# Substitutions in a minibinder against a dihydrolipoamide acyltransferase

The target was the dihydrolipoamide acyltransferase component of a pyruvate/2-oxoglutarate dehydrogenase complex from Pseudomonadota, or possibly one domain of it.

Target sequence: MATEVKVPQDLWQDDGMEAVITNWLASDGATVRKGALIAEIMVEKSQFEVTAPADGVLTITKQANDIVRKGDVIGTIA

Starting binder, 79 residues: SRARRIIEEAREDYLESPDKSLMMLKNLILAKLIRYGISRRVIREVARRAEEFIAENPEATPETVEELLQQAYEILENN

The two are predicted to dock like this:
Amino acid sequence: MATEVKVPQDLWQDDGMEAVITNWLASDGATVRKGALIAEIMVEKSQFEVTAPADGVLTITKQANDIVRKGDVIGTIA
Amino acid sequence: SRARRIIEEAREDYLESPDKSLMMLKNLILAKLIRYGISRRVIREVARRAEEFIAENPEATPETVEELLQQAYEILENN
Repeated sequence: MATEVKVPQDLWQDDGMEAVITNWLASDGATVRKGALIAEIMVEKSQFEVTAPADGVLTITKQANDIVRKGDVIGTIA
Repeated sequence: SRARRIIEEAREDYLESPDKSLMMLKNLILAKLIRYGISRRVIREVARRAEEFIAENPEATPETVEELLQQAYEILENN
């Protein structure tokens, strides 16, 4: 069963705000460890970190420069 | 124009940023476009063109900063 990597839901107040994925720090298909920094996102001037929620192989489903909202799935770890 | 205002605001954000890389400039431009409700198609085009420019011109200089801003401006004016 794969674990979803989601845009963090508690980092900014306005649920309607859209963000951009600014960077993937791990490659599609890479093995990652729980807690590793795997992506960065930006809302207005603020950058936020996304860490791996589990150990496993990362599959990226939203690319750098894609527009996302709180709770969007941006990848999976299996 | 609205395009000019967006680009000037992105320039101001970049000048205030401690990270002066061209990649940070691109990120700030995209965030500003999102804030102004620019369509996703245009935002993707700005991002694609910016990354192509950065790949060919990786160093942040006054010249490359202004070229990146001008490129984004022109895309906005044509869409």

The target site comprised V20, T22, M42, Q47, N65 and I67 in strands, with E18, E44 and K45 in loops. All structures and binding outcomes were computed rather than measured. In each round, a script made substitutions in the incumbent, the best design so far, and the variant was compared with it.

## Round 1: L30P and R35K

Predicted affinity decreased following L30P and R35K. In binder helix 2, L30 had packed against target N65, whereas proline only grazed target V20. Lysine lost R35's marginal contact with target E44, and binder I34 gained packing on target A19. Proline may have distorted the helix, but the substitutions were not separated.

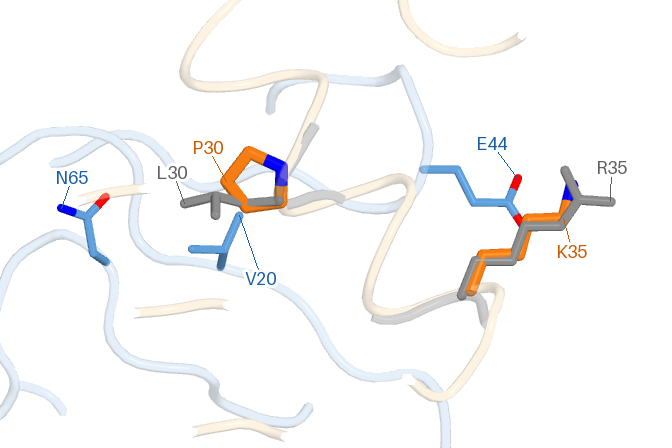
L30P and R35K, with old side chains in gray, new ones in orange, and target V20, E44 and N65 in blue. Only one of the repeated predictions is pictured each time, with dashes for its possible hydrogen bonds; a bond that most other predictions lack is treated as absent in the text.

## Round 2: M24K

The computed effect of M24K on binding was detrimental. Both side chains packed against target M42 from helix 2, suggesting that a charged residue suited this nonpolar neighbor less well.

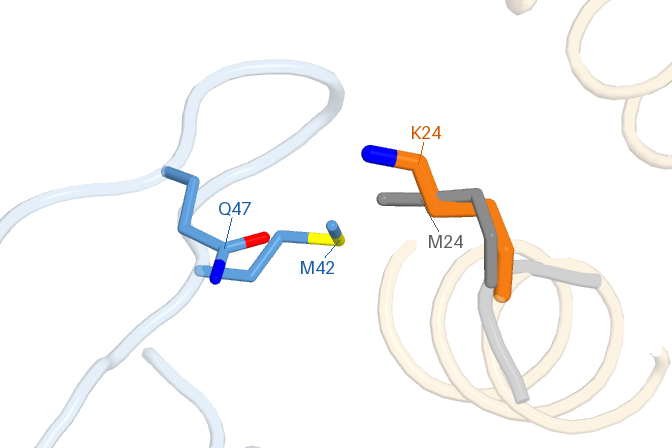
M24K with target M42 and Q47.

## Round 3: R40V and E51S

Carrying R40V and E51S, the binder was expected to attach far less firmly. In helix 3, R40 had formed a salt bridge with target E18 and packed against target I67, while E51 had hydrogen-bonded to target N65. The variant could not be placed reliably, perhaps because the shorter side chains could not reach these partners.

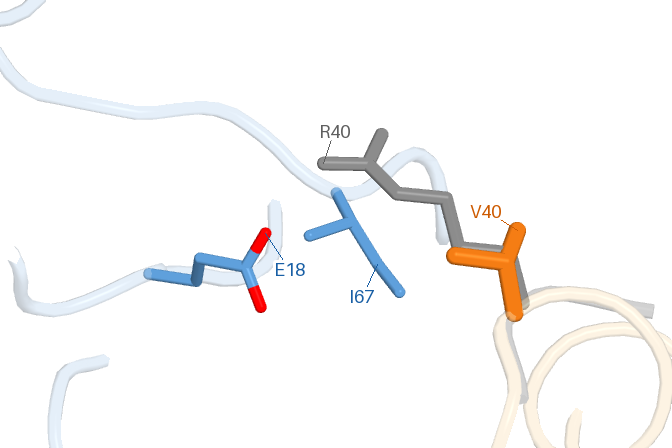
R40V with target E18 and I67.

## Round 4: R40F

Following R40F, modelled binding was reduced. The binding geometry became uncertain. Phenylalanine removed a positive charge near target R69 but could not form a salt bridge with target E18, which apparently mattered more than any relief of repulsion.

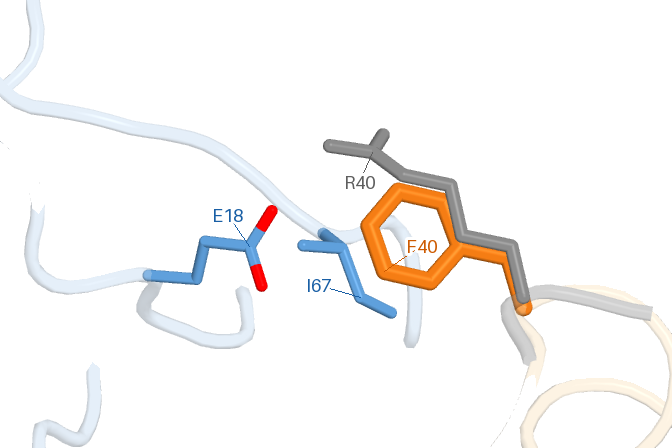
R40F with target E18 and I67.

## Round 5: A31V and K32L

Predicted affinity increased with A31V and K32L, and the variant became the incumbent. Like alanine, V31 in helix 2 lay against target M42 and E44, where its extra methyl groups plausibly improved the fit. Neither residue at binder position 32 made a persistent target contact, although this round alone could not apportion the gain.

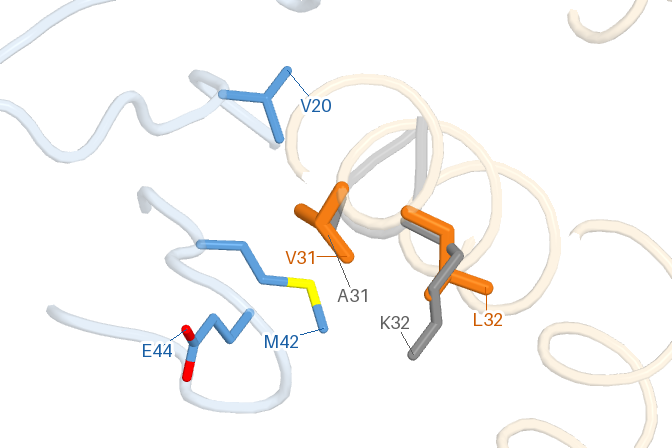
A31V and K32L with target V20, M42 and E44.

## Round 6: K26Y and A47T

The modelled effect of K26Y and A47T was strongly detrimental. Both original residues had engaged target N65, K26 by a hydrogen bond from helix 2 and A47 by packing from helix 3. No dependable arrangement emerged for the variant. Loss of that bond, crowding around the asparagine, or both could have been responsible.

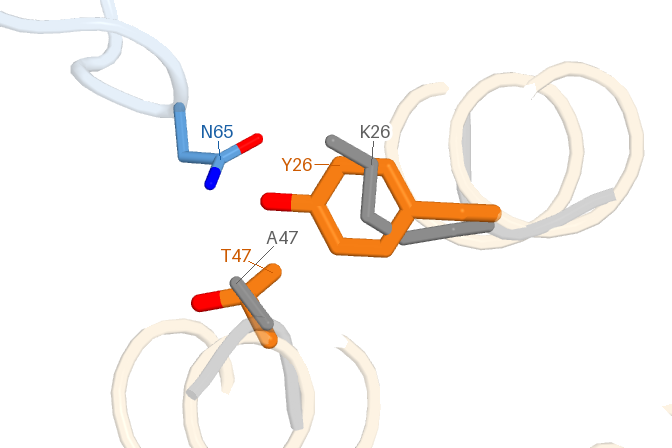
K26Y and A47T with target N65, the variant superimposed on the earlier design's pose.

## Round 7: M24K

Carrying M24K, now alongside V31 and L32, the binder was predicted to attach less firmly. M24 had only brushed target M42 and Q47, and lysine brushed target M42 and K45. Proximity to another positive charge may have been unfavorable, but such faint contacts explained little.

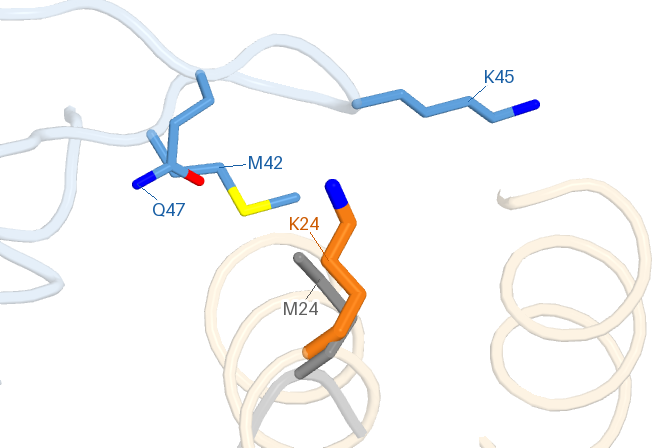
M24K with target M42, K45 and Q47.

## Round 8: V31A

Following V31A, computed binding was reduced. Alanine still contacted target M42 and E44, and binder I34 regained packing on target V20. Because L32 remained, this reversion isolated a benefit of valine, probably from filling the space more completely.

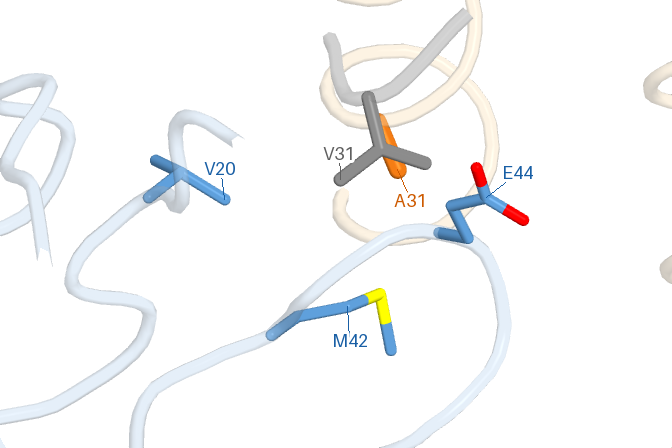
V31A with target V20, M42 and E44.

## Round 9: V31G

Predicted affinity fell sharply following V31G. The side chain that had rested on target M42 and E44 was gone, and the binder's placement was unresolved. The order of valine, then alanine, then glycine suggested a need for some nonpolar volume, although glycine could also have loosened helix 2.

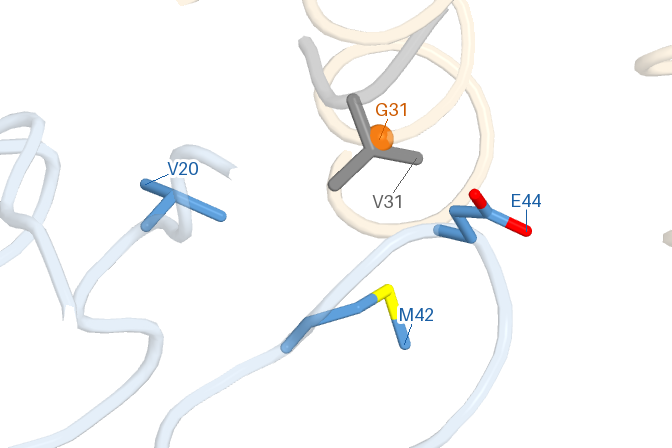
V31G with target V20, M42 and E44.

## Round 10: I34V

The predicted effect of I34V on binding was favorable, and the substitution was carried forward. Valine preserved isoleucine's packing against target E18 and I67, while binder L30 and V31 gained contact with target V20. The smaller side chain may have let helix 2 settle closer.

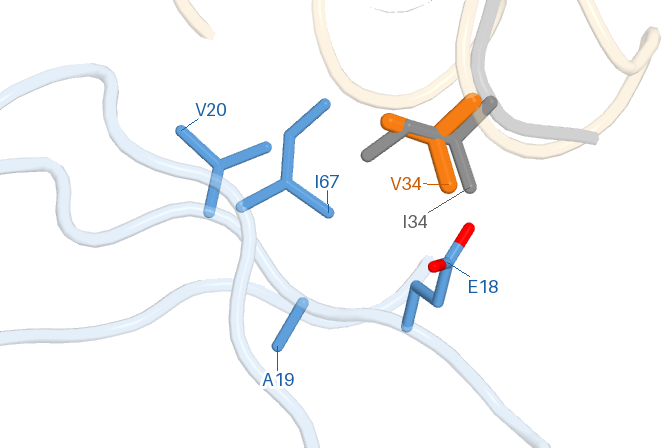
I34V with target E18, A19, V20 and I67.

## Round 11: Q70E

Carrying Q70E, the binder was expected to attach about as firmly as the incumbent, which was retained. Neither side chain at this helix 4 position engaged the target consistently, which probably explained why the added charge mattered little.

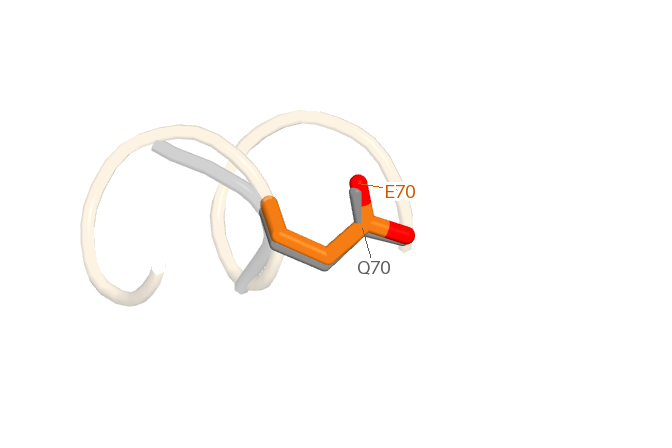
Q70E, with no target residue near enough to be drawn.

## Round 12: D13P and A47L

Following D13P and A47L, modelled binding was greatly reduced. D13 in helix 1 had packed and formed a salt bridge with target K45, and A47 had lain against target N65. The variant had no well-defined binding mode. Proline removed the charge and may have disrupted the helix, while leucine may have been too bulky.

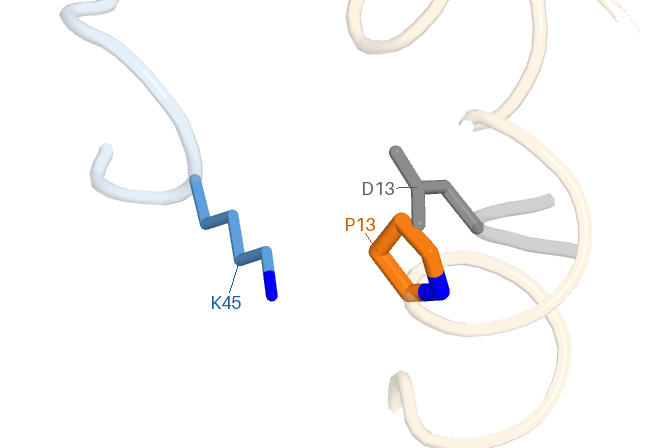
D13P with target K45.

## Round 13: L30V and A47L

Computed affinity decreased steeply with L30V and A47L. L30 had contacted target V20 and N65, the latter shared with binder A47, and the new complex could not be modelled with confidence. Every variant enlarging position 47 had fared much worse, consistent with limited room there, but each carried a second substitution.

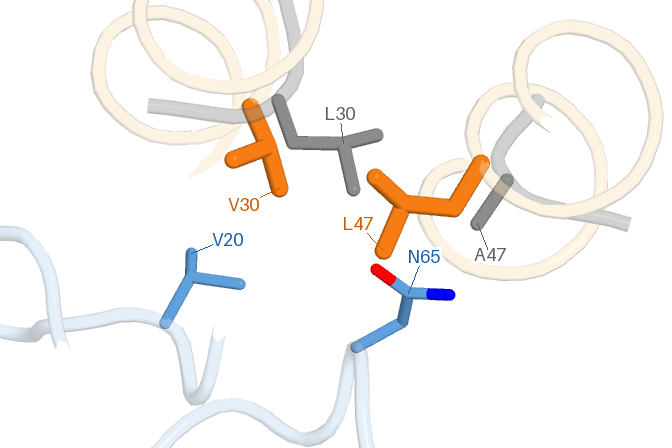
L30V and A47L with target V20 and N65.

## Round 14: I43Y

The predicted effect of I43Y on binding was strongly favorable, and the variant became the incumbent. From helix 3, tyrosine kept isoleucine's packing on target I67 and added a hydrogen bond to the backbone of target N65. Binder M24 regained packing on target M42, while binder L30 lost its packing on target V20. The gain plausibly arose because tyrosine combined a ring for the nonpolar surface with a hydroxyl able to reach the backbone.

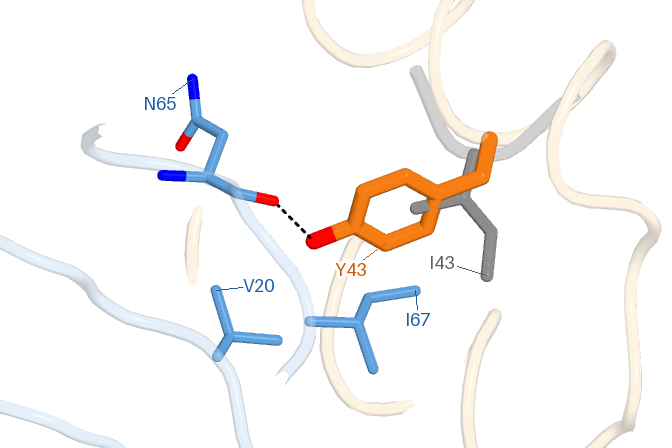
I43Y with target V20, N65 and I67.

## Round 15: D13W and R40K

Carrying D13W and R40K, the binder was predicted to attach much less firmly. Tryptophan lay against target E44 and K45 but forfeited aspartate's salt bridge to the latter. Lysine, although still positive, did not sustain arginine's contacts with target E18 and I67. Either loss could have contributed.

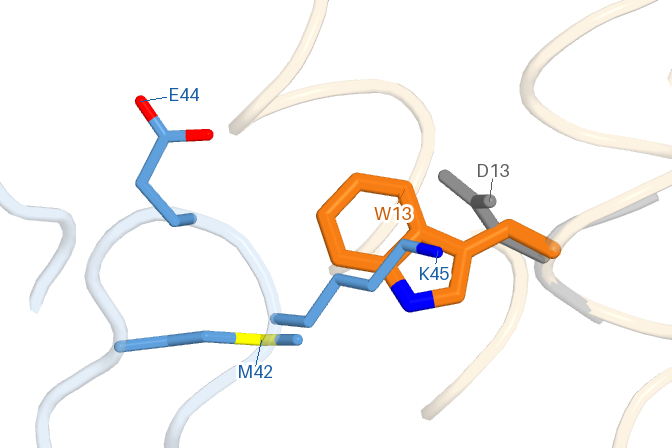
D13W with target M42, E44 and K45.

## Round 16: V31L and V34R

Following V31L and V34R, computed binding was greatly reduced. Leucine retained valine's contacts with target V20, M42 and E44. R34 still packed on target I67 and now formed a salt bridge with target E18, but binder R40 lost both partners. Binder R35 also lost a salt bridge that it made with target E44 in the incumbent. The larger residues may have displaced these established arginines.

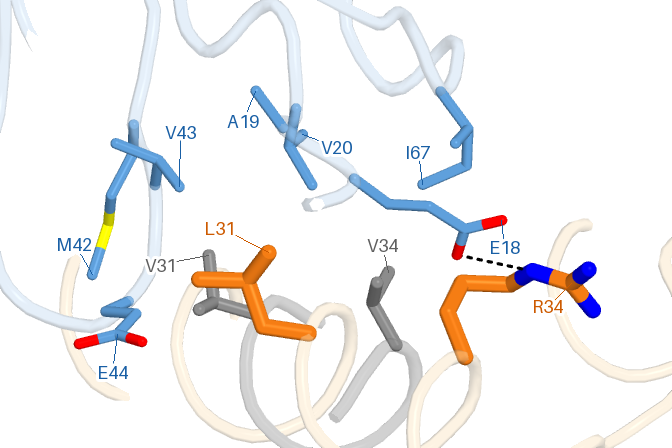
V31L and V34R with target residues including E18, V20, M42, E44 and I67.

## Round 17: R35P and R40K

Predicted affinity dropped sharply with R35P and R40K. Neither new residue held a lasting target contact, so the salt bridges to target E44 and E18 disappeared, along with R40's packing on target I67. Proline may also have disturbed helix 2, and lysine's own cost was not isolated.

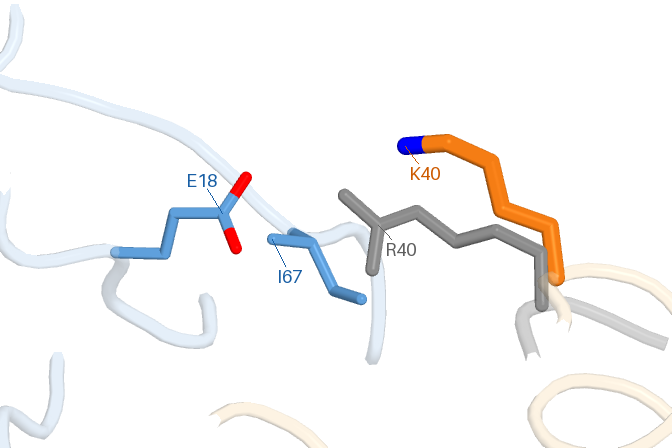
R40K with target E18 and I67.

## The final design

The best design was that of round 14, carrying A31V, K32L, I34V and I43Y. Its predicted binding was far better than that of the starting binder, and its interface was modelled with confidence.

Final sequence: SRARRIIEEAREDYLESPDKSLMMLKNLILVLLVRYGISRRVYREVARRAEEFIAENPEATPETVEELLQQAYEILENN

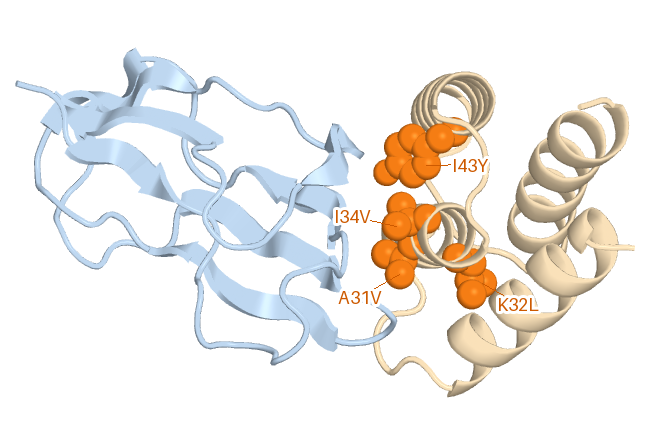
The final complex, with the target in pale blue, the binder in pale orange, and side chains differing from the start as orange spheres.

## What the target wanted from a binder

The predictions favored compact nonpolar side chains on binder helix 2: valine at 31 against target V20, M42 and E44, and valine at 34 against target E18 and I67. Methionine was preferred to lysine at binder position 24, beside target M42. The largest gain came from tyrosine at 43, which both packed on target I67 and hydrogen-bonded to the backbone of target N65. Binder K26, L30, A47 and E51 also surrounded that asparagine, although none was substituted alone.

Around this core, the favored design matched the target's loop charges, pairing binder D13 and E16 with target K45, binder R35 with target E44, and binder R40 with target E18. Single substitutions argued against shrinking position 31 or placing phenylalanine at 40. Paired substitutions argued, less conclusively, against helical prolines, extra bulk at 47, enlarging 31 and 34 together, and exchanging R40 even for lysine.